The target is a Roadblock/LAMTOR2 domain-containing protein from Pseudomonadota.

Target sequence: MNTLTHPGQSHPKASAARSILRELNASSNDIEASATMTTDGYIIAAVLGKDTDQDRFAAMSASLLALAERAADEVARGEMKQLLIEGSKGLMLLVKAGGDKVLAVAAKPTVNLGRIFLEARKSAAKIDQVIGNDY

Starting minibinder: SKSKEALRKLAEEIEEIIKKNVGNKEKALEEIEKAVEEFIKKNPQPKLVYSAQRLLRLARILLAVIDDSPSGFSWVGRKVRKFGKILIDNQ

All structures and binding effects here, however plausible, are computed predictions rather than measurements.

What happens with W75A+N90S? In the binder's fourth helix, Trp75 lies against target Glu69, Arg70 and Asp73, while Asn90 hydrogen-bonds to the backbone of target Asn133 and Asp134.

Result: The mutant scores far below the starting design, which remains the template, the best design so far. No reliable binding pose emerges. Losing tryptophan's broad surface is a plausible cause, but either replacement could be responsible.

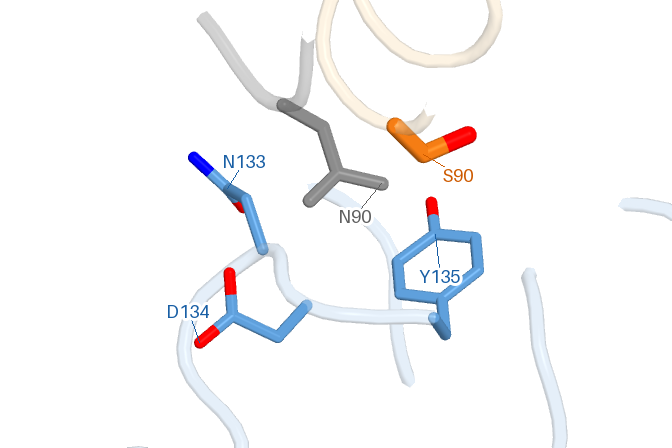
N90S beside target Asn133, Asp134 and Tyr135, with the old side chain gray, the new one orange and target residues blue. Here and below, any dashes link polar atoms that lie close in one sampled model; only those that persist from model to model count as bonds in the text.

How does Y50F fare? Tyr50, in the binder's third helix, only grazes target Tyr42 and Tyr135.

Result: It ranks about level with the template and is not kept. Phe50 rests against target Pro7 and Tyr42, but removing the hydroxyl seems to matter little in this setting.

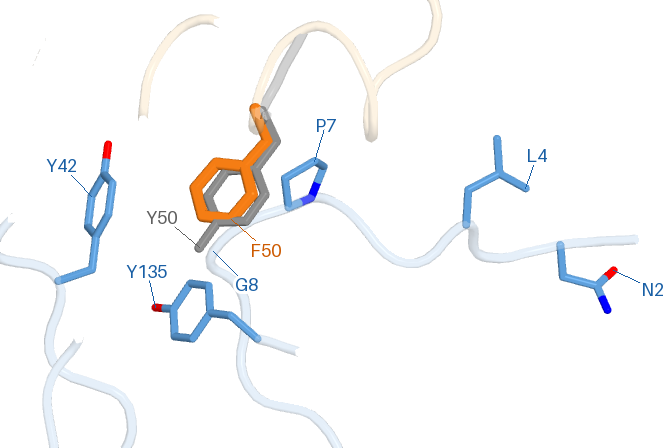
Y50F near target Pro7, Tyr42 and Tyr135.

What about two leucines, R57L+F83L? Binder Arg57, in the third helix, forms a salt bridge with target Asp40, hydrogen-bonds to its backbone and touches Tyr42. Binder Phe83, in the fourth, meets target Asp40 and Asp100.

Result: The pair is predicted to be very harmful, leaving no trustworthy pose. Leucine cannot reproduce arginine's polar bonds to Asp40, a likely cost, though this mutant does not separate the replacements.

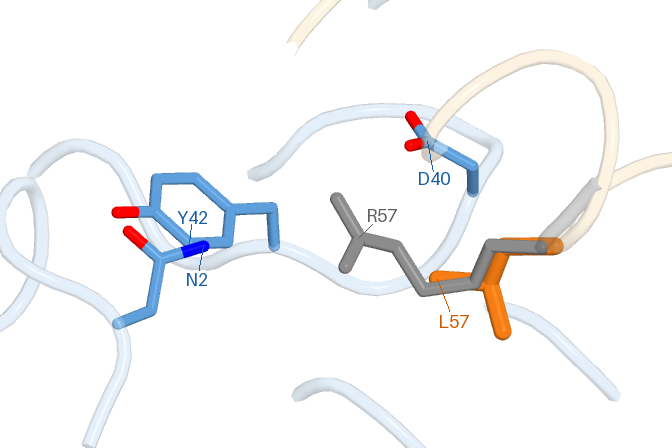
R57L overlaid on the template's pose, near target Asp40 and Tyr42.

What does a larger side chain do in L58F? Leu58, in the binder's third helix, leans on target Asp40.

Result: The replacement is predicted to be harmless, and the template stays. Phe58 keeps the Asp40 contact, suggesting room for another nonpolar shape.

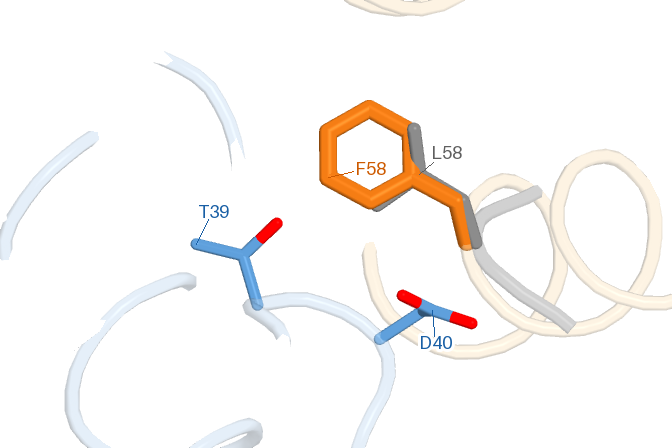
L58F beside target Thr39 and Asp40.

Where does V22K+W75F rank? Binder Val22 sits in a loop with no lasting target contact, while Trp75 covers target Glu69, Arg70 and Asp73.

Result: The mutant roughly ties with the template and is set aside. Phe75 covers the same residues, Lys22 stays out of the interface, and binder Asp67 gains a salt bridge to target Arg70. A smaller aromatic ring appears adequate at position 75.

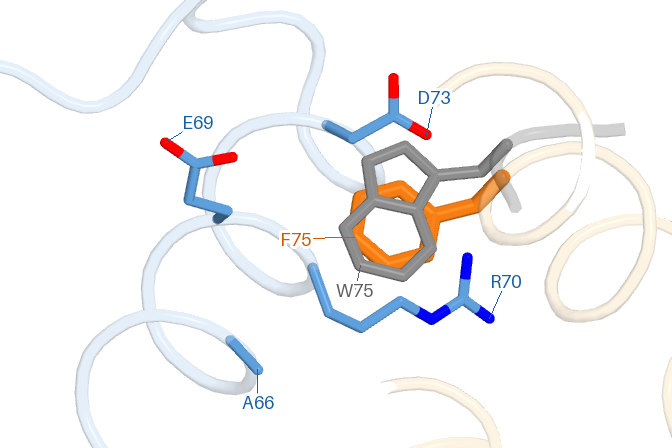
W75F with target Glu69, Arg70 and Asp73.

What comes of G72S+F83L? Both sit in the binder's fourth helix, where Gly72 brushes target Arg70 and Phe83 contacts target Asp40 and Asp100.

Result: This mutant ranks higher and becomes the template. Ser72 hydrogen-bonds to Arg70 in place of binder Ser71, Leu83 retains the Asp100 contact, and binder Leu62 now meets target Ala66. Either replacement could supply the gain. Since Leu83 is tolerated here, R57L looks the likelier cause of the earlier R57L+F83L drop.

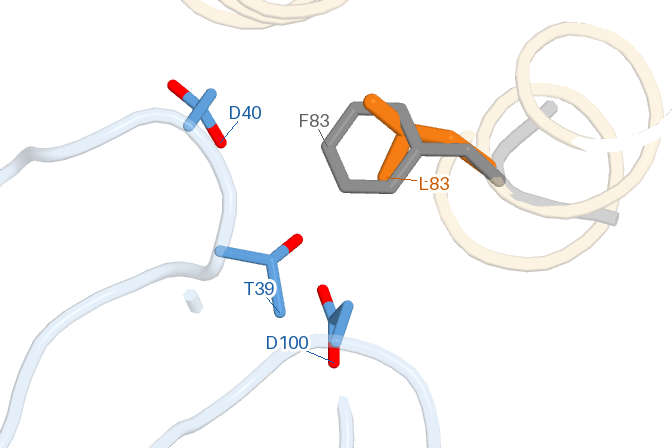
F83L near target Thr39, Asp40 and Asp100.

How does the binder's third helix respond to R54Q+L62I? Arg54 forms salt bridges with target Asp40 and Asp100 and hydrogen-bonds to the backbone of Asp100 and Tyr135. Leu62 touches target Ala66.

Result: The pair ranks far lower, and the binder cannot be placed with confidence. Shorter, neutral glutamine cannot make those salt bridges, which probably matters, although Ile62 may contribute.

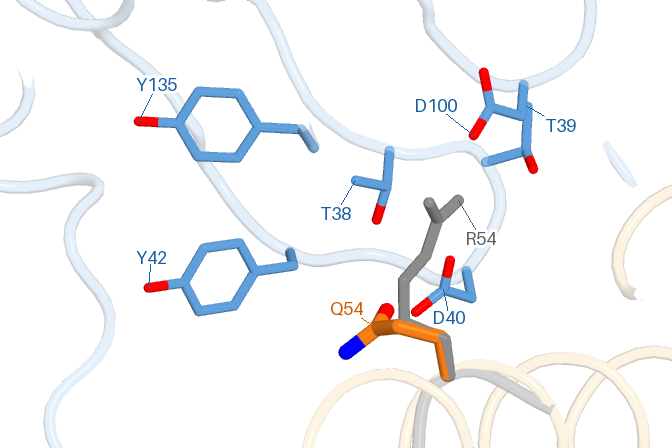
R54Q overlaid on the template's pose, among target Asp40, Asp100 and Tyr135.

What is the effect of L58V+L83E? In this template, binder Leu58 only skims target Asp40, and binder Leu83 rests on target Asp100.

Result: It scores far below the template. Val58 still hardly reaches Asp40, Glu83 hydrogen-bonds to target Thr39, and binder Arg54 loses its bond to target Tyr135. A negative charge near the target's aspartates may be costly, though the smaller valine could share the blame.

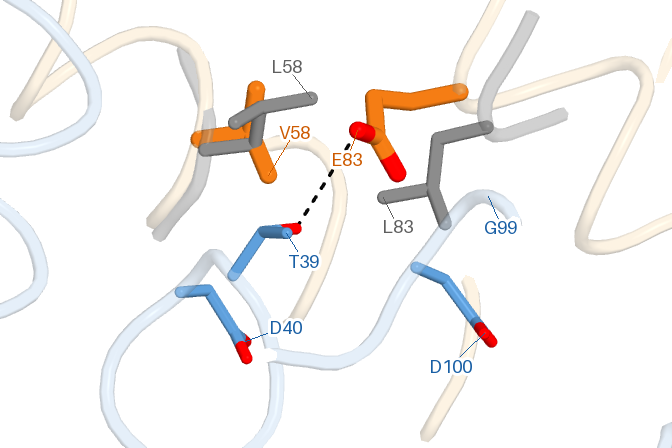
L58V+L83E beside target Thr39, Asp40 and Asp100.

What does Y50F do on the current template? Here binder Tyr50 hydrogen-bonds to target His6 and lies against both it and Tyr135.

Result: The mutant scores far above the template and takes its place. Phe50 settles against target Tyr42 and Tyr135, and binder Arg54 gains packing against Tyr135. Without the hydroxyl, the ring may fit this aromatic patch better. The same replacement was neutral before G72S+F83L, so its predicted benefit depends on the surrounding design.

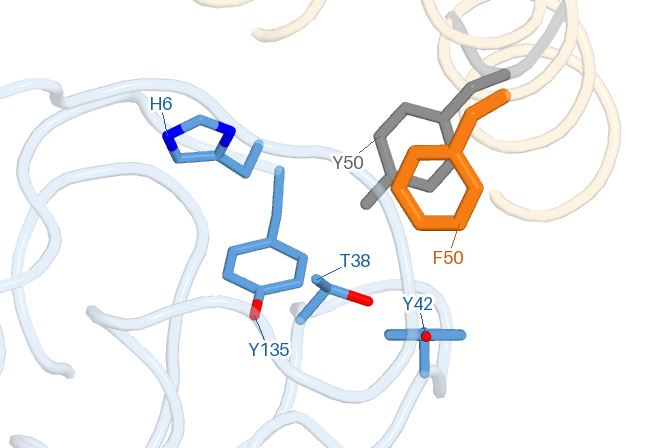
Y50F among target His6, Tyr42 and Tyr135.

How does R54M compare? Binder Arg54 pairs with target Asp40 and Asp100, presses against Thr38 and Tyr135, and donates hydrogen bonds to the target's backbone.

Result: This single replacement is predicted to be very harmful, with no dependable pose. Methionine is long and flexible but uncharged, suggesting that the site needs arginine's charged, hydrogen-bonding tip.

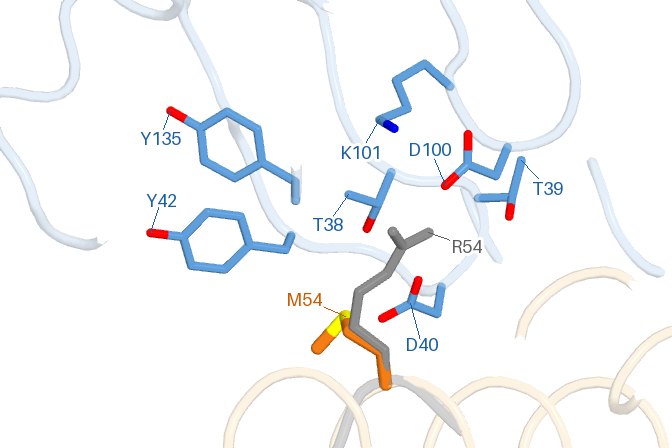
R54M overlaid on the template's pose, near target Thr38, Asp40, Asp100 and Tyr135.

What follows from F50Y+K82E? Binder Phe50 touches target Tyr42 and Tyr135. Lys82, in the binder's fourth helix, forms a salt bridge with target Glu79, close to the target's positive Lys96.

Result: The mutant ranks lower. Tyr50 keeps the aromatic contacts and adds others, including a hydrogen bond to the backbone of Tyr135, but Glu82 now faces Glu79 with the same charge. That repulsion may hurt, as may undoing the previously helpful Y50F.

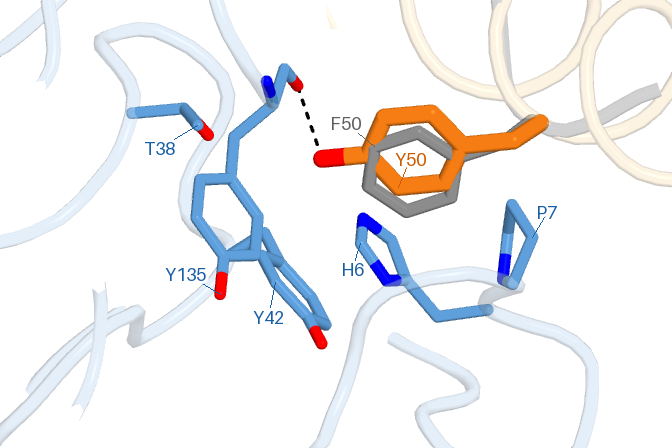
F50Y with target His6, Pro7, Tyr42 and Tyr135.

What do two new rings bring in L58H+S71W? Binder Leu58 contacts target Asp40, and Ser71, in the binder's fourth helix, lightly touches target Arg70.

Result: Together they score far below the template. His58 makes only glancing contact with target Thr39 and Asp40, Trp71 reaches target Glu74, and binder Lys79 loses its salt bridge to target Glu69. Polarity at 58 or bulk at 71 could be unsettling the fit.

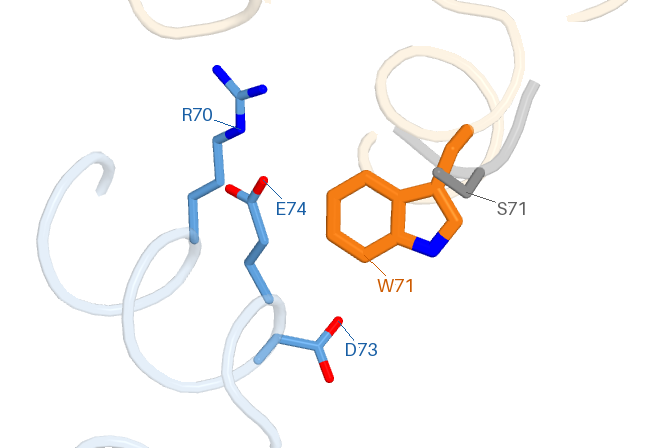
S71W near target Arg70, Asp73 and Glu74.

And L58E alone? This puts an acid where the binder's leucine meets target Asp40.

Result: It ranks far lower. Glu58 hydrogen-bonds to target Thr39 but sits near negative Asp40, and binder Arg78 loses its salt bridge to target Asp73. Repulsion probably outweighs the new bond, consistent with uncharged phenylalanine being tolerated here earlier.

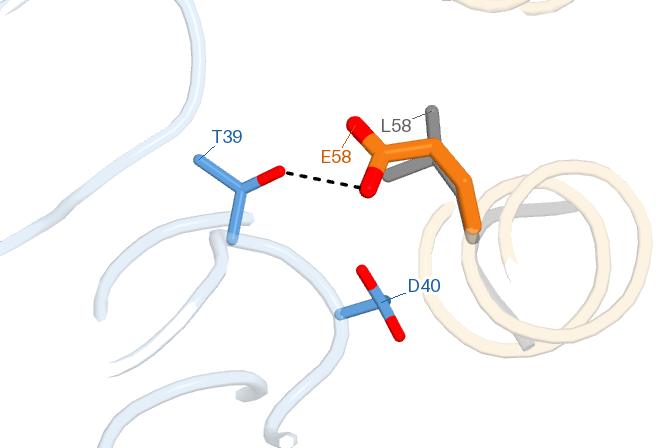
L58E beside target Thr39 and Asp40.

How does R57L+K79R turn out? Binder Arg57 forms a salt bridge with target Asp40, while Lys79, in the binder's fourth helix, pairs with target Glu69 and Glu79.

Result: The combination is predicted to be very harmful, and no convincing pose is found. K79R preserves the charge, and both mutants containing R57L fare badly, so suspicion falls on losing Arg57, though neither isolates it.

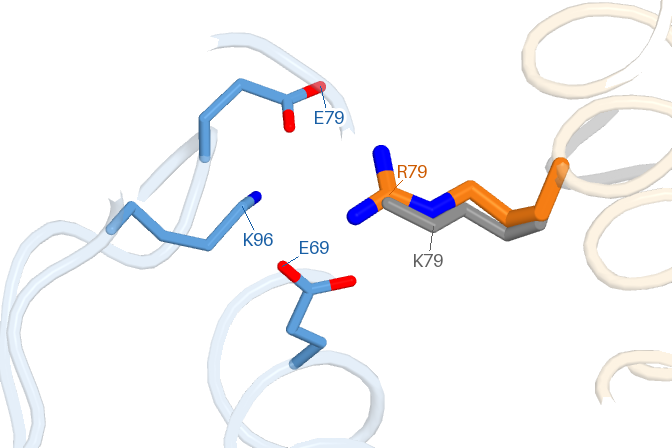
K79R overlaid on the template's pose, with target Glu69, Glu79 and Lys96.

What about F50R+P70A? Binder Phe50 lies against target Tyr42 and Tyr135, whereas Pro70, in the binder's fourth helix, has no persistent target contact.

Result: The mutant scores far below the template. Arg50 scarcely reaches Tyr135, and Ala70 makes no stable contact. Lost aromatic packing is a likely reason, though removing proline could also alter the helix.

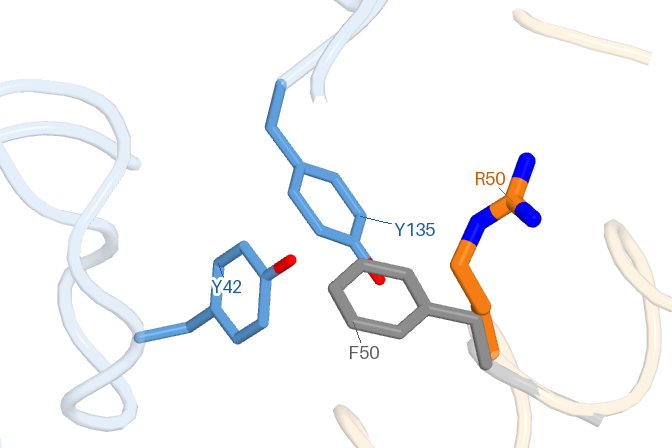
F50R near target Tyr42 and Tyr135.

What does exchanging positive side chains do in K82R? Binder Lys82 pairs with target Glu79, near target Lys96.

Result: The swap is predicted to be harmless but brings no clear gain, so lysine stays. Arg82 preserves the salt bridge, suggesting that either positive group serves.

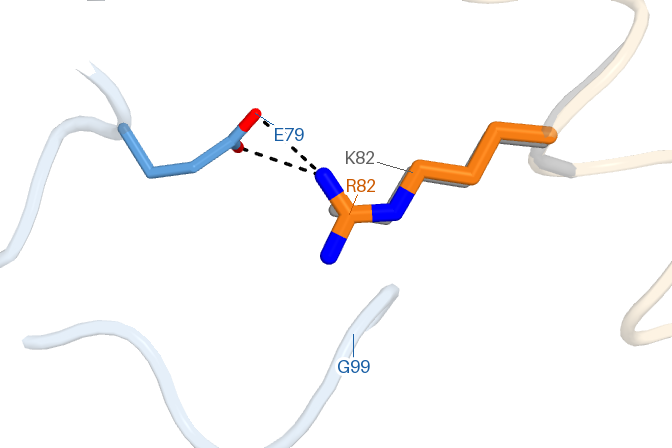
K82R with target Glu79 and Gly99.

Where does E15I+I66V land? Glu15, in the binder's first helix, makes no sustained target contact, and Ile66, in a binder loop, leans on target Arg70.

Result: The pair scores above the template and is carried forward. Val66 still touches Arg70, and Ile15 remains outside the interface. The contacts do not explain the gain or show which replacement provides it.

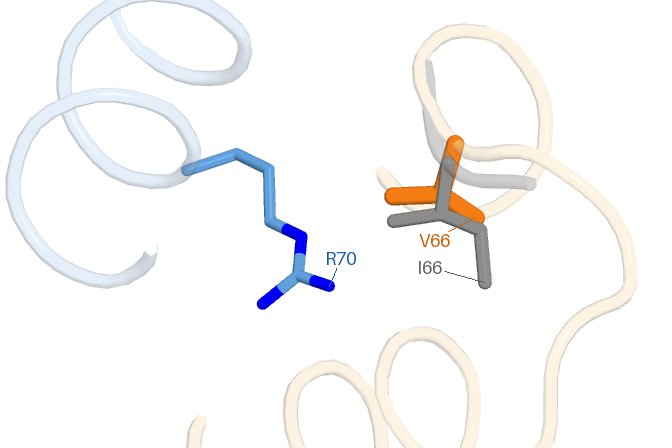
I66V beside target Arg70.

How does R54N+I86T measure up? Binder Arg54 bridges target Asp40 and Asp100 and packs against Thr38 and Tyr135. Ile86, in the binder's fourth helix, rests on target Gly99, Asp100 and Asn133.

Result: The mutant ranks far lower than the template and yields no reliable pose. Like glutamine and methionine before it, asparagine lacks the charge for Arg54's salt bridges. That is the likely cause, though the smaller, more polar Thr86 may add to the loss.

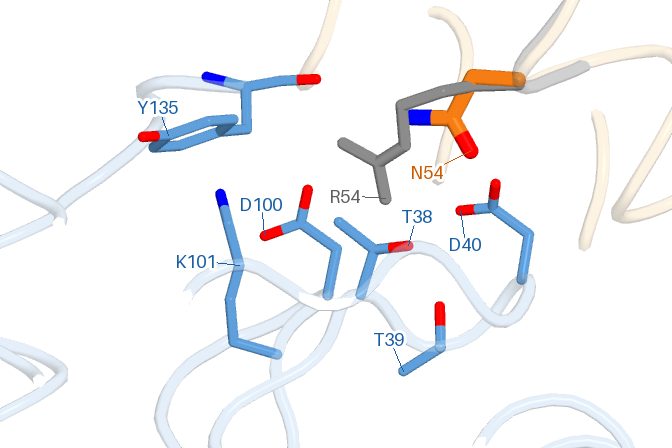
R54N overlaid on the template's pose, near target Thr38, Asp40, Asp100 and Tyr135.

The best design overall carries E15I+Y50F+I66V+G72S+F83L. It ranks far higher than the start, and its interface is predicted with confidence.

Final sequence: SKSKEALRKLAEEIIEIIKKNVGNKEKALEEIEKAVEEFIKKNPQPKLVFSAQRLLRLARILLAVVDDSPSSFSWVGRKVRKLGKILIDNQ

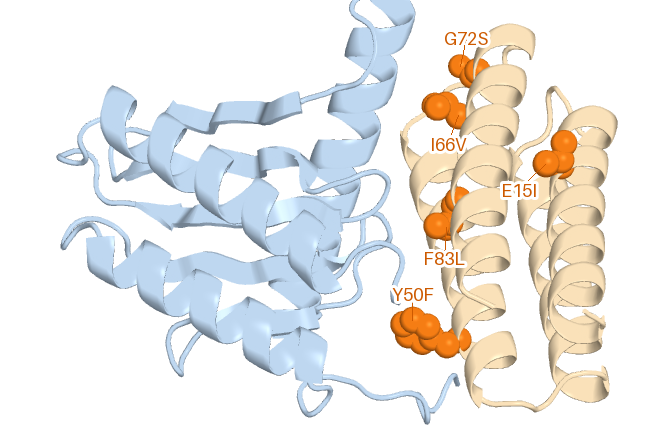
The final complex, with the target pale blue, the binder pale orange and side chains that differ from the start as orange spheres.

So what does this target want from a binder? The predictions favor arginines facing its acidic loops. Binder Arg54, bridging target Asp40 and Asp100, has the strongest evidence, while paired replacements support Arg57 beside Asp40. Nearby, they favor phenylalanine at binder position 50 against target Tyr42 and Tyr135, at least alongside Ser72 and Leu83, and nonpolar leucine or phenylalanine at 58 and 83.

Along the target's helix, the favored design sets Ile61, Leu62 and Val65 against the nonpolar patch of target Ala62, Ala66 and Leu67. It offers serine hydrogen bonds from 71 and 72 to target Arg70, with an aromatic ring at 75 alongside. Positive side chains at binder positions 78, 79 and 82 pair with target Asp73, Glu69 and Glu79, respectively.

The predictions argue against removing the arginine at 54 or placing an acid at 58. Less directly, they also disfavor losing Arg57, losing the rings at 50 or 75, and adding acids at 82 or 83. An extra hydrogen bond seems a poor trade for a charge that clashes with this acidic surface.